# Substitutions in a minibinder against a peptidase

The target was a peptidase, or possibly one domain of it.

Target sequence: MKYGFFDEKELQSPKDPYKSPFPHVVRDELLNLLNRIRREWGKPVLVNSGYRSPEYNATIPGAVPNSYHTKGMAADIRPDDPRLIPEFQDLCLEINADGGVGLYDAFVHVDVRGRHAFWDYRSRK

Starting minibinder sequence: QNRKKIVAAFKKVLGKVLRKLRKSGSGSSQDVAYSALRAFRRFVKKHNVSRSVRRLLMRAVRKLISRYSRSDNPPPQ

Folding the sequences together gives this model.
Amino acid sequence: MKYGFFDEKELQSPKDPYKSPFPHVVRDELLNLLNRIRREWGKPVLVNSGYRSPEYNATIPGAVPNSYHTKGMAADIRPDDPRLIPEFQDLCLEINADGGVGLYDAFVHVDVRGRHAFWDYRSRK
Amino acid sequence: QNRKKIVAAFKKVLGKVLRKLRKSGSGSSQDVAYSALRAFRRFVKKHNVSRSVRRLLMRAVRKLISRYSRSDNPPPQ
């Protein structure tokens, strides 16, 4: 089922045996953010990771316990053209200044935690 | 030519943001990032800047955020 620009399949981890408790896999606030980013980007936005069950999240090396992914409040996203990652990162920073934005080499973490949080894990800055 | 003047004006705004944060005694990387992004949004709205200038302004913000985020522990993901 589609929610604007995104299908439920895109929003859940395919290797996660535990289903999301949320009606649309993620919380509505996150879906609204993702649809706004996609609309303003004007090109495909790909989801690397959306909802993670707490059990599945615990199996991922480096994942924090109680990650906003486990709350249906976070997604890791990227443009379909990796050459546009810097522009995409700028858009996410601009749109989600009041929430969480994490910068990585190949994707952006965005979340709807209700307060600003920024980090930069890129290898080149 | 006007692009250089707009960028310089915005960099002055960012300098004022940093000075205000130091004066308050609380300039965490999160406070710097948030204040810089708020200043960017206000400046872009006030001056109705072109999309190409907007990108130049955001590059300045991103450099600032990256500089300060290396000095602090990141928030939970």
């Amino acid at each position: 089922m589609k929610y604007g620009f995104f299908d439920e399949k895109e929003l859940q981890s395919p290797k996660d045996p535990y289903k999301s408790p949320f009606p649309h896999v993620v919380r509505d606030e996150l879906l609204n953010l993702l649809n706004r980013i996609r609309r303003e980007w004007g090109k495909p936005v790909l989801v690397n990771s959306g909802y993670r069950s707490p059990e599945y999240n615990a199996t991922i090396p480096g994942a924090v316990p109680n990650s906003y992914h486990t709350k249906g409040m976070a997604a890791d996203i990227r443009p379909d053209d990796p050459r546009l990652i810097p522009e995409f990162q700028d858009l996410c920073l601009e749109i989600n200044a009041d929430g969480g934005v994490g910068l990585y080499d190949a994707f952006v973490h965005v979340d709807v935690r209700g307060r600003h949080a920024f980090w930069d894990y890129r290898s080149r800055k | 030519q006007n692009r250089k003047k707009i960028v310089a004006a915005f960099k002055k705004v960012l300098g004022k943001v940093l000075r205000k944060l130091r004066k308050s005694g609380s300039g965490s990387s999160q406070d710097v990032a948030y204040s810089a992004l708020r200043a960017f949004r206000r400046f872009v709205k006030k001056h109705n800047v072109s999309r190409s200038v907007r990108r130049l302004l955001m590059r300045a913000v991103r450099k600032l955020i990256s500089r300060y985020s290396r000095s602090d522990n990141p928030p939970p993901q």

All structures and binding effects described here were predicted by a model, not observed in experiments.

Round 1. Q77K changed the binder's last residue, which made a backbone hydrogen bond with target Y68, hydrogen-bonded to Y104 and lay against W119. The variant scored about level with the starting design, which remained the current lead. Lysine kept these contacts and added a hydrogen bond from its backbone to target S67, while binder Y34 lost its bond to target D98. The contacts at this end apparently did not require glutamine.

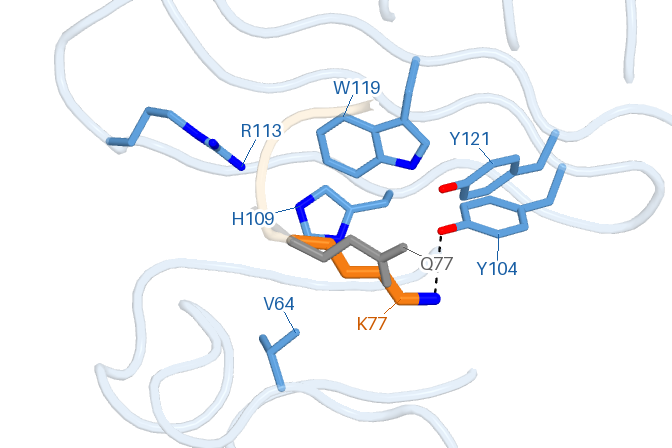
Q77K with target V64, Y104, H109, R113, W119 and Y121; in the close-ups the old side chain is gray, the new one orange and target residues blue. Each close-up shows one of several predicted models, with close polar atoms joined by dashes; the description keeps to bonds found in a majority of the models.

Round 2. Y34Q replaced a tyrosine in the binder's second helix that rested against target D98 and H116 and hydrogen-bonded to D98. The substitution was predicted to be deleterious and was dropped. The model could not place the variant reliably, so its contacts were unknown. Glutamine can form hydrogen bonds, but may have been a poor substitute for the ring's broad packing surface.

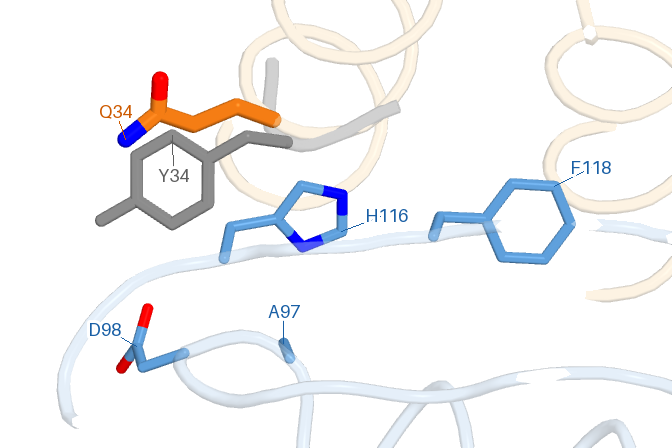
Y34Q with target A97, D98, H116 and F118.

Round 3. F40W enlarged a second-helix aromatic residue that leaned on E94 in a target helix. The predicted effect was neutral, and the current lead stood. Tryptophan also leaned on E94, while the hydrogen bond from binder Y34 to target D98 and the salt bridge from binder R55 to target E87 disappeared. There seemed to be room for the larger ring, but it found no new partner.

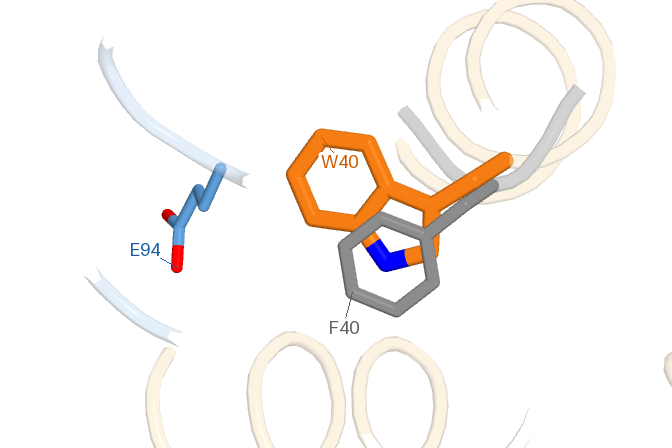
F40W beside target E94.

Round 4. S29Q lengthened a second-helix serine that had no consistent contact with the target. The variant scored above the starting design and became the current lead. Q29 lay against F118 in a target strand, and binder Q30 shifted its packing from F118 to H116. Binder R70 now touched target D120 and hydrogen-bonded to its backbone, although the Y34 hydrogen bond and R55 salt bridge were again lost. The longer side chain probably helped by reaching F118, perhaps aided by the accompanying rearrangement.

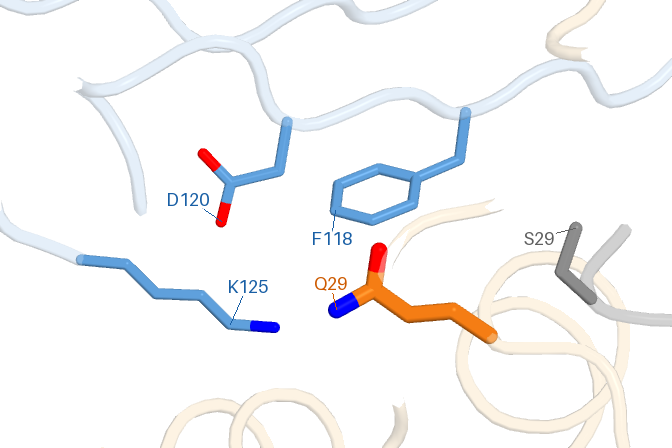
S29Q with target F118, D120 and K125.

Round 5. Y34D put an aspartate in place of the binder tyrosine, which in the current lead touched only target H116. By the model, this variant was far less likely to bind, and it was discarded. No dependable bound arrangement emerged. Loss of the ring was again a plausible cause, possibly compounded by placing a negative charge near target D98.

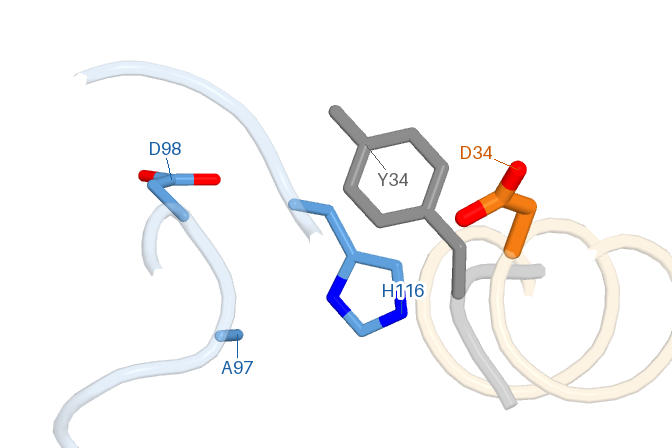
Y34D with target A97, D98 and H116.

Round 6. S66Y introduced an aromatic ring into the binder's third helix, where the current lead's serine had no regular target partner. It scored below the current lead and was not kept. Y66 packed against target R122 and R124, hydrogen-bonded to the backbones of S123 and K125, and bonded to R124 through its own backbone. However, binder Q30 lost its hydrogen bond to the backbone of target F118, and binder R70 lost those to D120 and R122. The new contacts appeared to displace more useful ones.

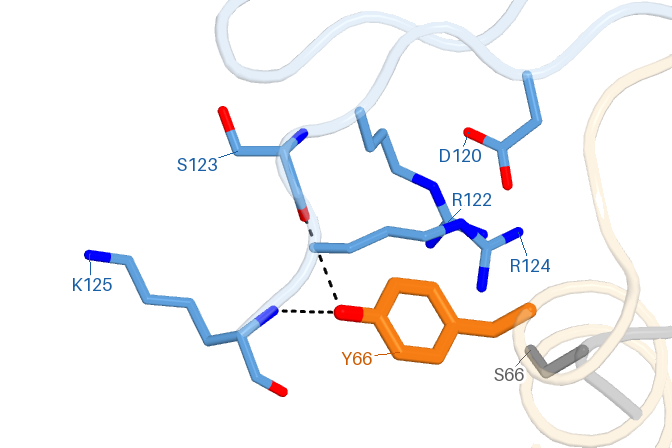
S66Y with target D120, R122, S123, R124 and K125.

Round 7. L37M exchanged a second-helix leucine that sat against target L93 and A97 for another hydrophobic residue. The change was predicted to be strongly deleterious, so leucine stayed. The variant's position on the target was too uncertain to yield contacts. The branched shape of leucine may have fitted this nonpolar patch in a way that the longer, more flexible methionine could not.

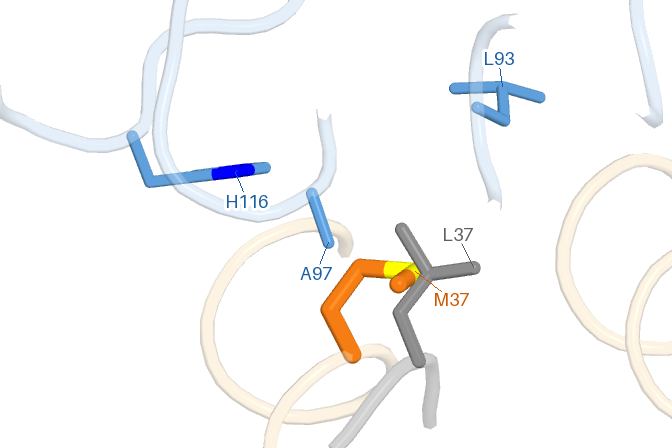
L37M with target L93, A97 and H116.

Round 8. P75A altered a proline in the binder's C-terminal loop that lay along target strand residues A117, F118 and W119. The model judged the variant more likely to bind, making S29Q/P75A the current lead. Alanine only grazed target Y121, but binder R70 gained a salt bridge with target D120, despite nearing the like-charged R122, and binder N73 settled against W119. Binder P74 lost contact with target Y121, and binder P76 lost its backbone hydrogen bond to target R113. Removing a rigid proline may have let the rest of the loop sit better.

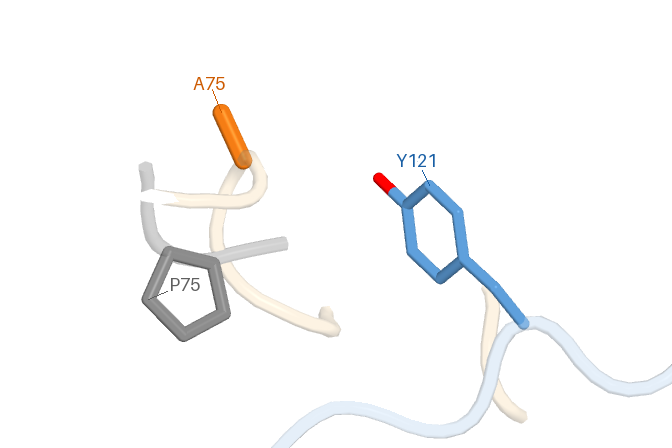
P75A beside target Y121, with the old binder laid onto the new pose.

Round 9. S69A removed the hydroxyl from a binder loop residue that made no lasting target contact. The variant scored below the current lead and was set aside. Alanine likewise had no partner. Binder R51 gained a hydrogen bond to the backbone of target E40, and binder A75 touched W119. Meanwhile binder R41 and P74 lost their packing against target A97 and F118, respectively, and binder N73 lost its bond to the D120 backbone. An indirect effect on loop shape was possible, but the contacts did not establish a cause.

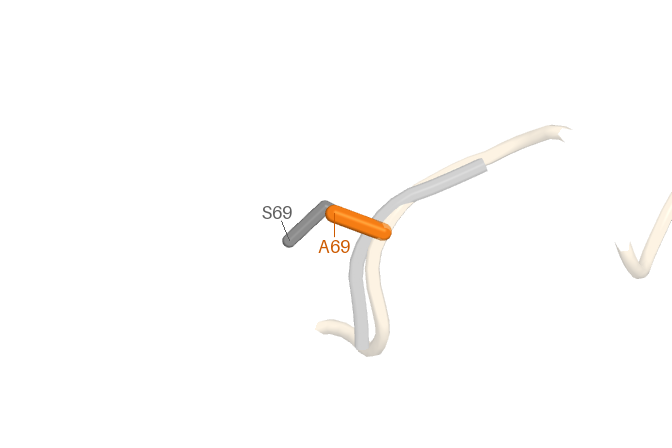
S69A, with no target residue close enough to be drawn.

Round 10. S66D placed a negative charge at the third-helix serine, which still lacked a steady partner. The substitution was predicted to be neutral and was not adopted. D66 formed a salt bridge with target R122 but also lay close to the negatively charged target D120, so attraction and repulsion may have cancelled.

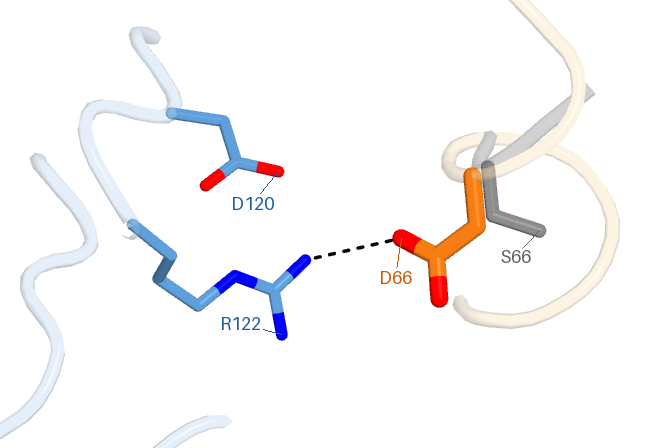
S66D with target D120 and R122.

Round 11. Q30H replaced a second-helix glutamine that touched target H116 and A117, bonded to H116 through its backbone, and hydrogen-bonded to the F118 backbone through its side chain. The variant scored far below the current lead and was rejected. Histidine kept the H116 and A117 contacts and leaned on F118, but made no bond to that residue's backbone. Binder N73 also lost its bond to target D120, and binder P74 its contact with W119. The glutamine amide probably met the target strand with a geometry that the ring could not reproduce.

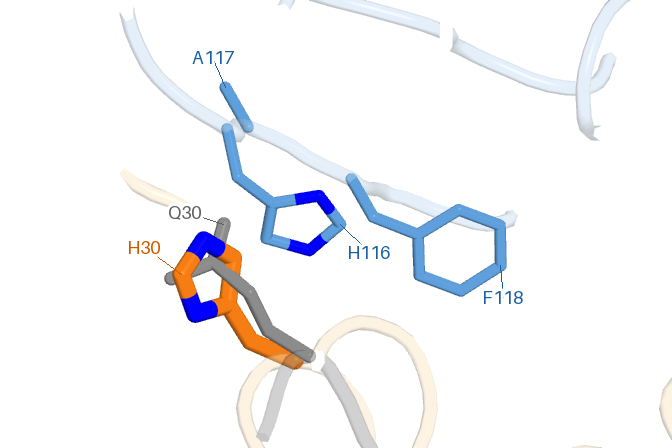
Q30H with target H116, A117 and F118.

Round 12. A33K put a long, charged side chain in place of a second-helix alanine that rested on target F118. Binding became far less likely by the model, and alanine was retained. No trustworthy placement of the binder was obtained. The helix presumably approached F118 too closely here to accommodate lysine's bulk or charge.

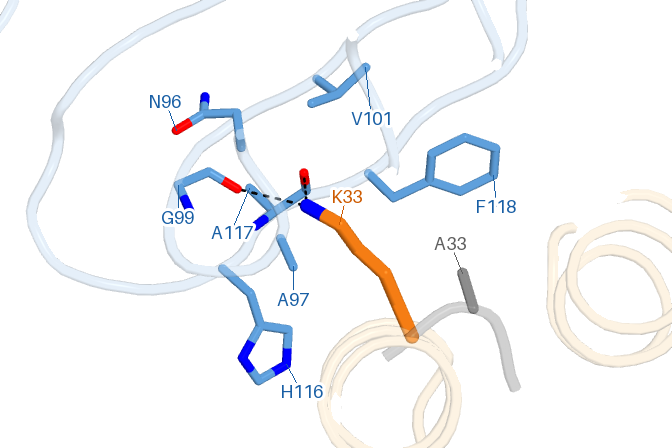
A33K with target N96, A97, G99, V101, H116, A117 and F118.

Round 13. F40H exchanged the binder phenylalanine lying against target E94 for a smaller, polar ring. This was predicted to be beneficial, and S29Q/P75A/F40H became the current lead. Histidine still lay against E94. Binder R51 gained a hydrogen bond to the backbone of target E40 and binder R54 a salt bridge with its side chain, while binder R41 lost contact with target A97. Since tryptophan had been neutral, a compact polar ring may have better suited the acidic neighbor, or allowed the third helix to approach E40.

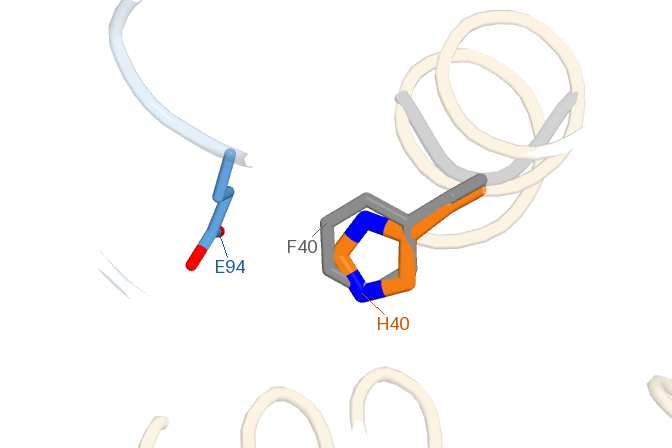
F40H beside target E94.

Round 14. I65L moved the branch point of a third-helix side chain that packed against target F118. The variant scored far below the current lead and went no further. Leucine still touched F118, but binder R70 lost its packing and salt bridge with target D120, and binder Q30 its packing against H116. Binder M58 reached target L93, while binder R62 reached target P86 and neared the like-charged R122. The shape of isoleucine may have set the helix position on which the R70 contacts depended.

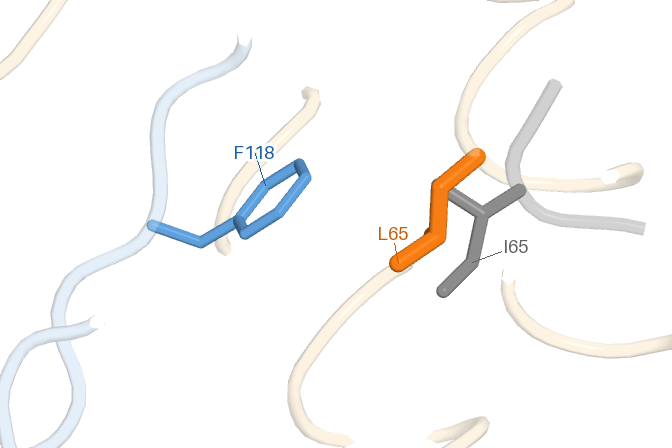
I65L beside target F118.

Round 15. Y34A truncated the binder tyrosine, which now both touched target H116 and hydrogen-bonded to D98. The prediction was strongly deleterious, leaving the current lead in place. Alanine touched H116 and bonded to it through the backbone, but the D98 bond was gone. Binder Q30 lost contact with target A117 and binder R51 with target E40, while binder M58 reached L93. Together with Y34Q and Y34D, this suggested a need for the large ring, since the D98 bond had been lost earlier without a net penalty.

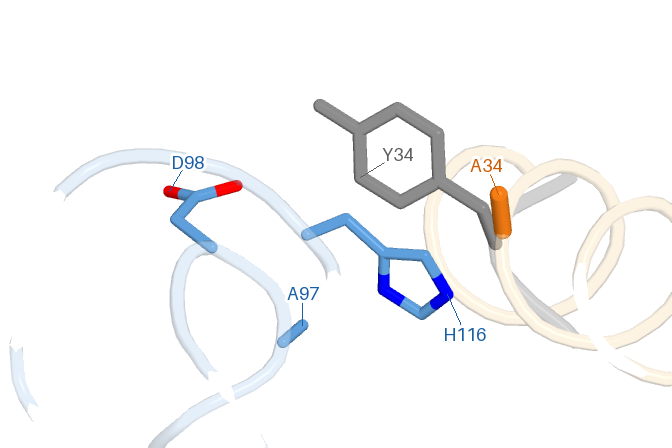
Y34A with target A97, D98 and H116.

Round 16. S66D was tried again, now in the design carrying F40H, where the serine remained without a consistent target contact. It scored about the same as the current lead and was not carried forward. As before, the aspartate paired with target R122 while sitting near D120, consistent with offsetting charge effects.

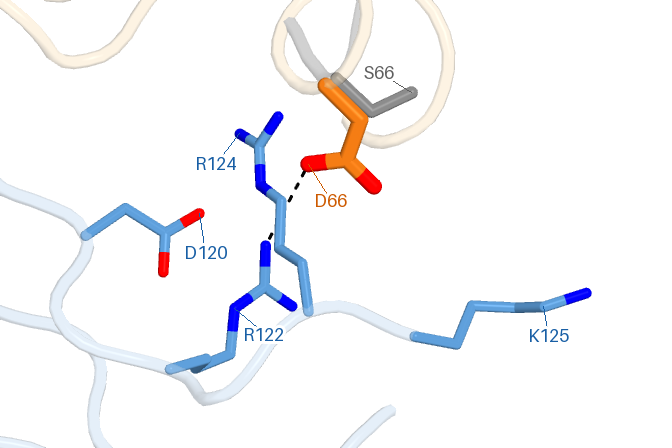
S66D with target D120, R122, R124 and K125.

Round 17. M58H replaced a third-helix methionine that lay across target helix residues D90 and E94. The model rated the variant less likely to bind, and methionine was kept. Histidine touched both acids and hydrogen-bonded to them, so the contacts alone did not explain the result. The new bonds may not have repaid the cost of removing water from the polar groups.

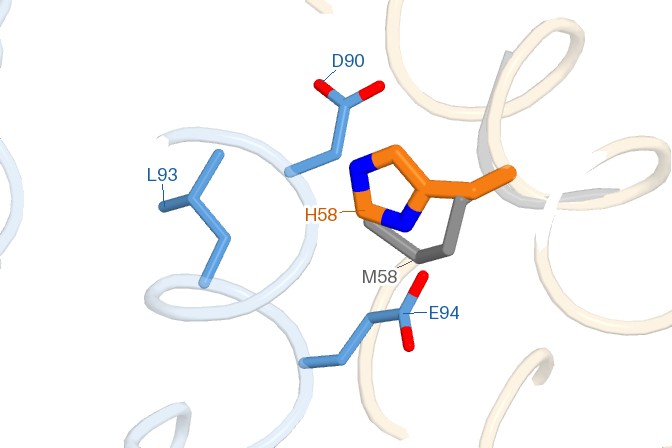
M58H with target D90, L93 and E94.

The best design overall was S29Q/P75A/F40H, which scored far above the starting design and had a confidently predicted interface.

Final sequence: QNRKKIVAAFKKVLGKVLRKLRKSGSGSQQDVAYSALRAHRRFVKKHNVSRSVRRLLMRAVRKLISRYSRSDNPAPQ

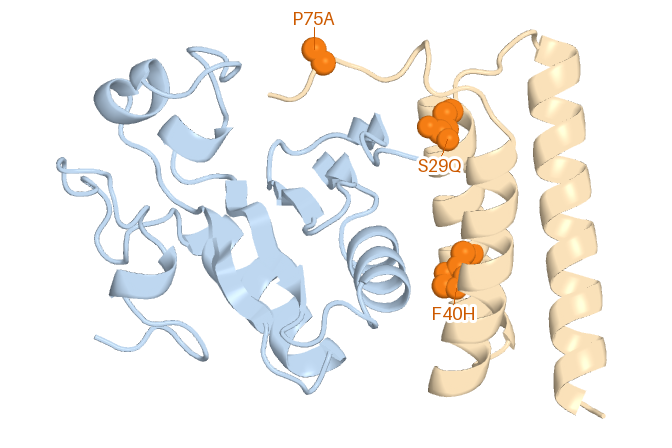
The final complex, with the target pale blue, the binder pale orange and the side chains changed by S29Q/P75A/F40H as orange spheres.

The predictions favored a binder that fitted closely around target H116 through D120, especially F118. On the binder, this meant glutamine at 29 to reach F118, glutamine at 30 to bond to its backbone, a small alanine at 33, tyrosine at 34 against H116, and isoleucine at 65. Leucine at 37 covered target L93 and A97. In the binder's terminal loop, serine at 69 and alanine at 75 were preferred, with R70 pairing with target D120 and N73, P74 and P76 lying against target W119.

Along the target's acidic surface, the favored design paired binder R41 with D98, R54 with E40 and E94, and R62 with D90, although these arginines were never substituted. Beside them, the model preferred histidine at 40 and methionine at 58. The predictions disfavored removing the ring at 34, placing lysine at 33 or tyrosine at 66, using histidine at 30 or 58, and even the conservative hydrophobic exchanges tried at 37 and 65.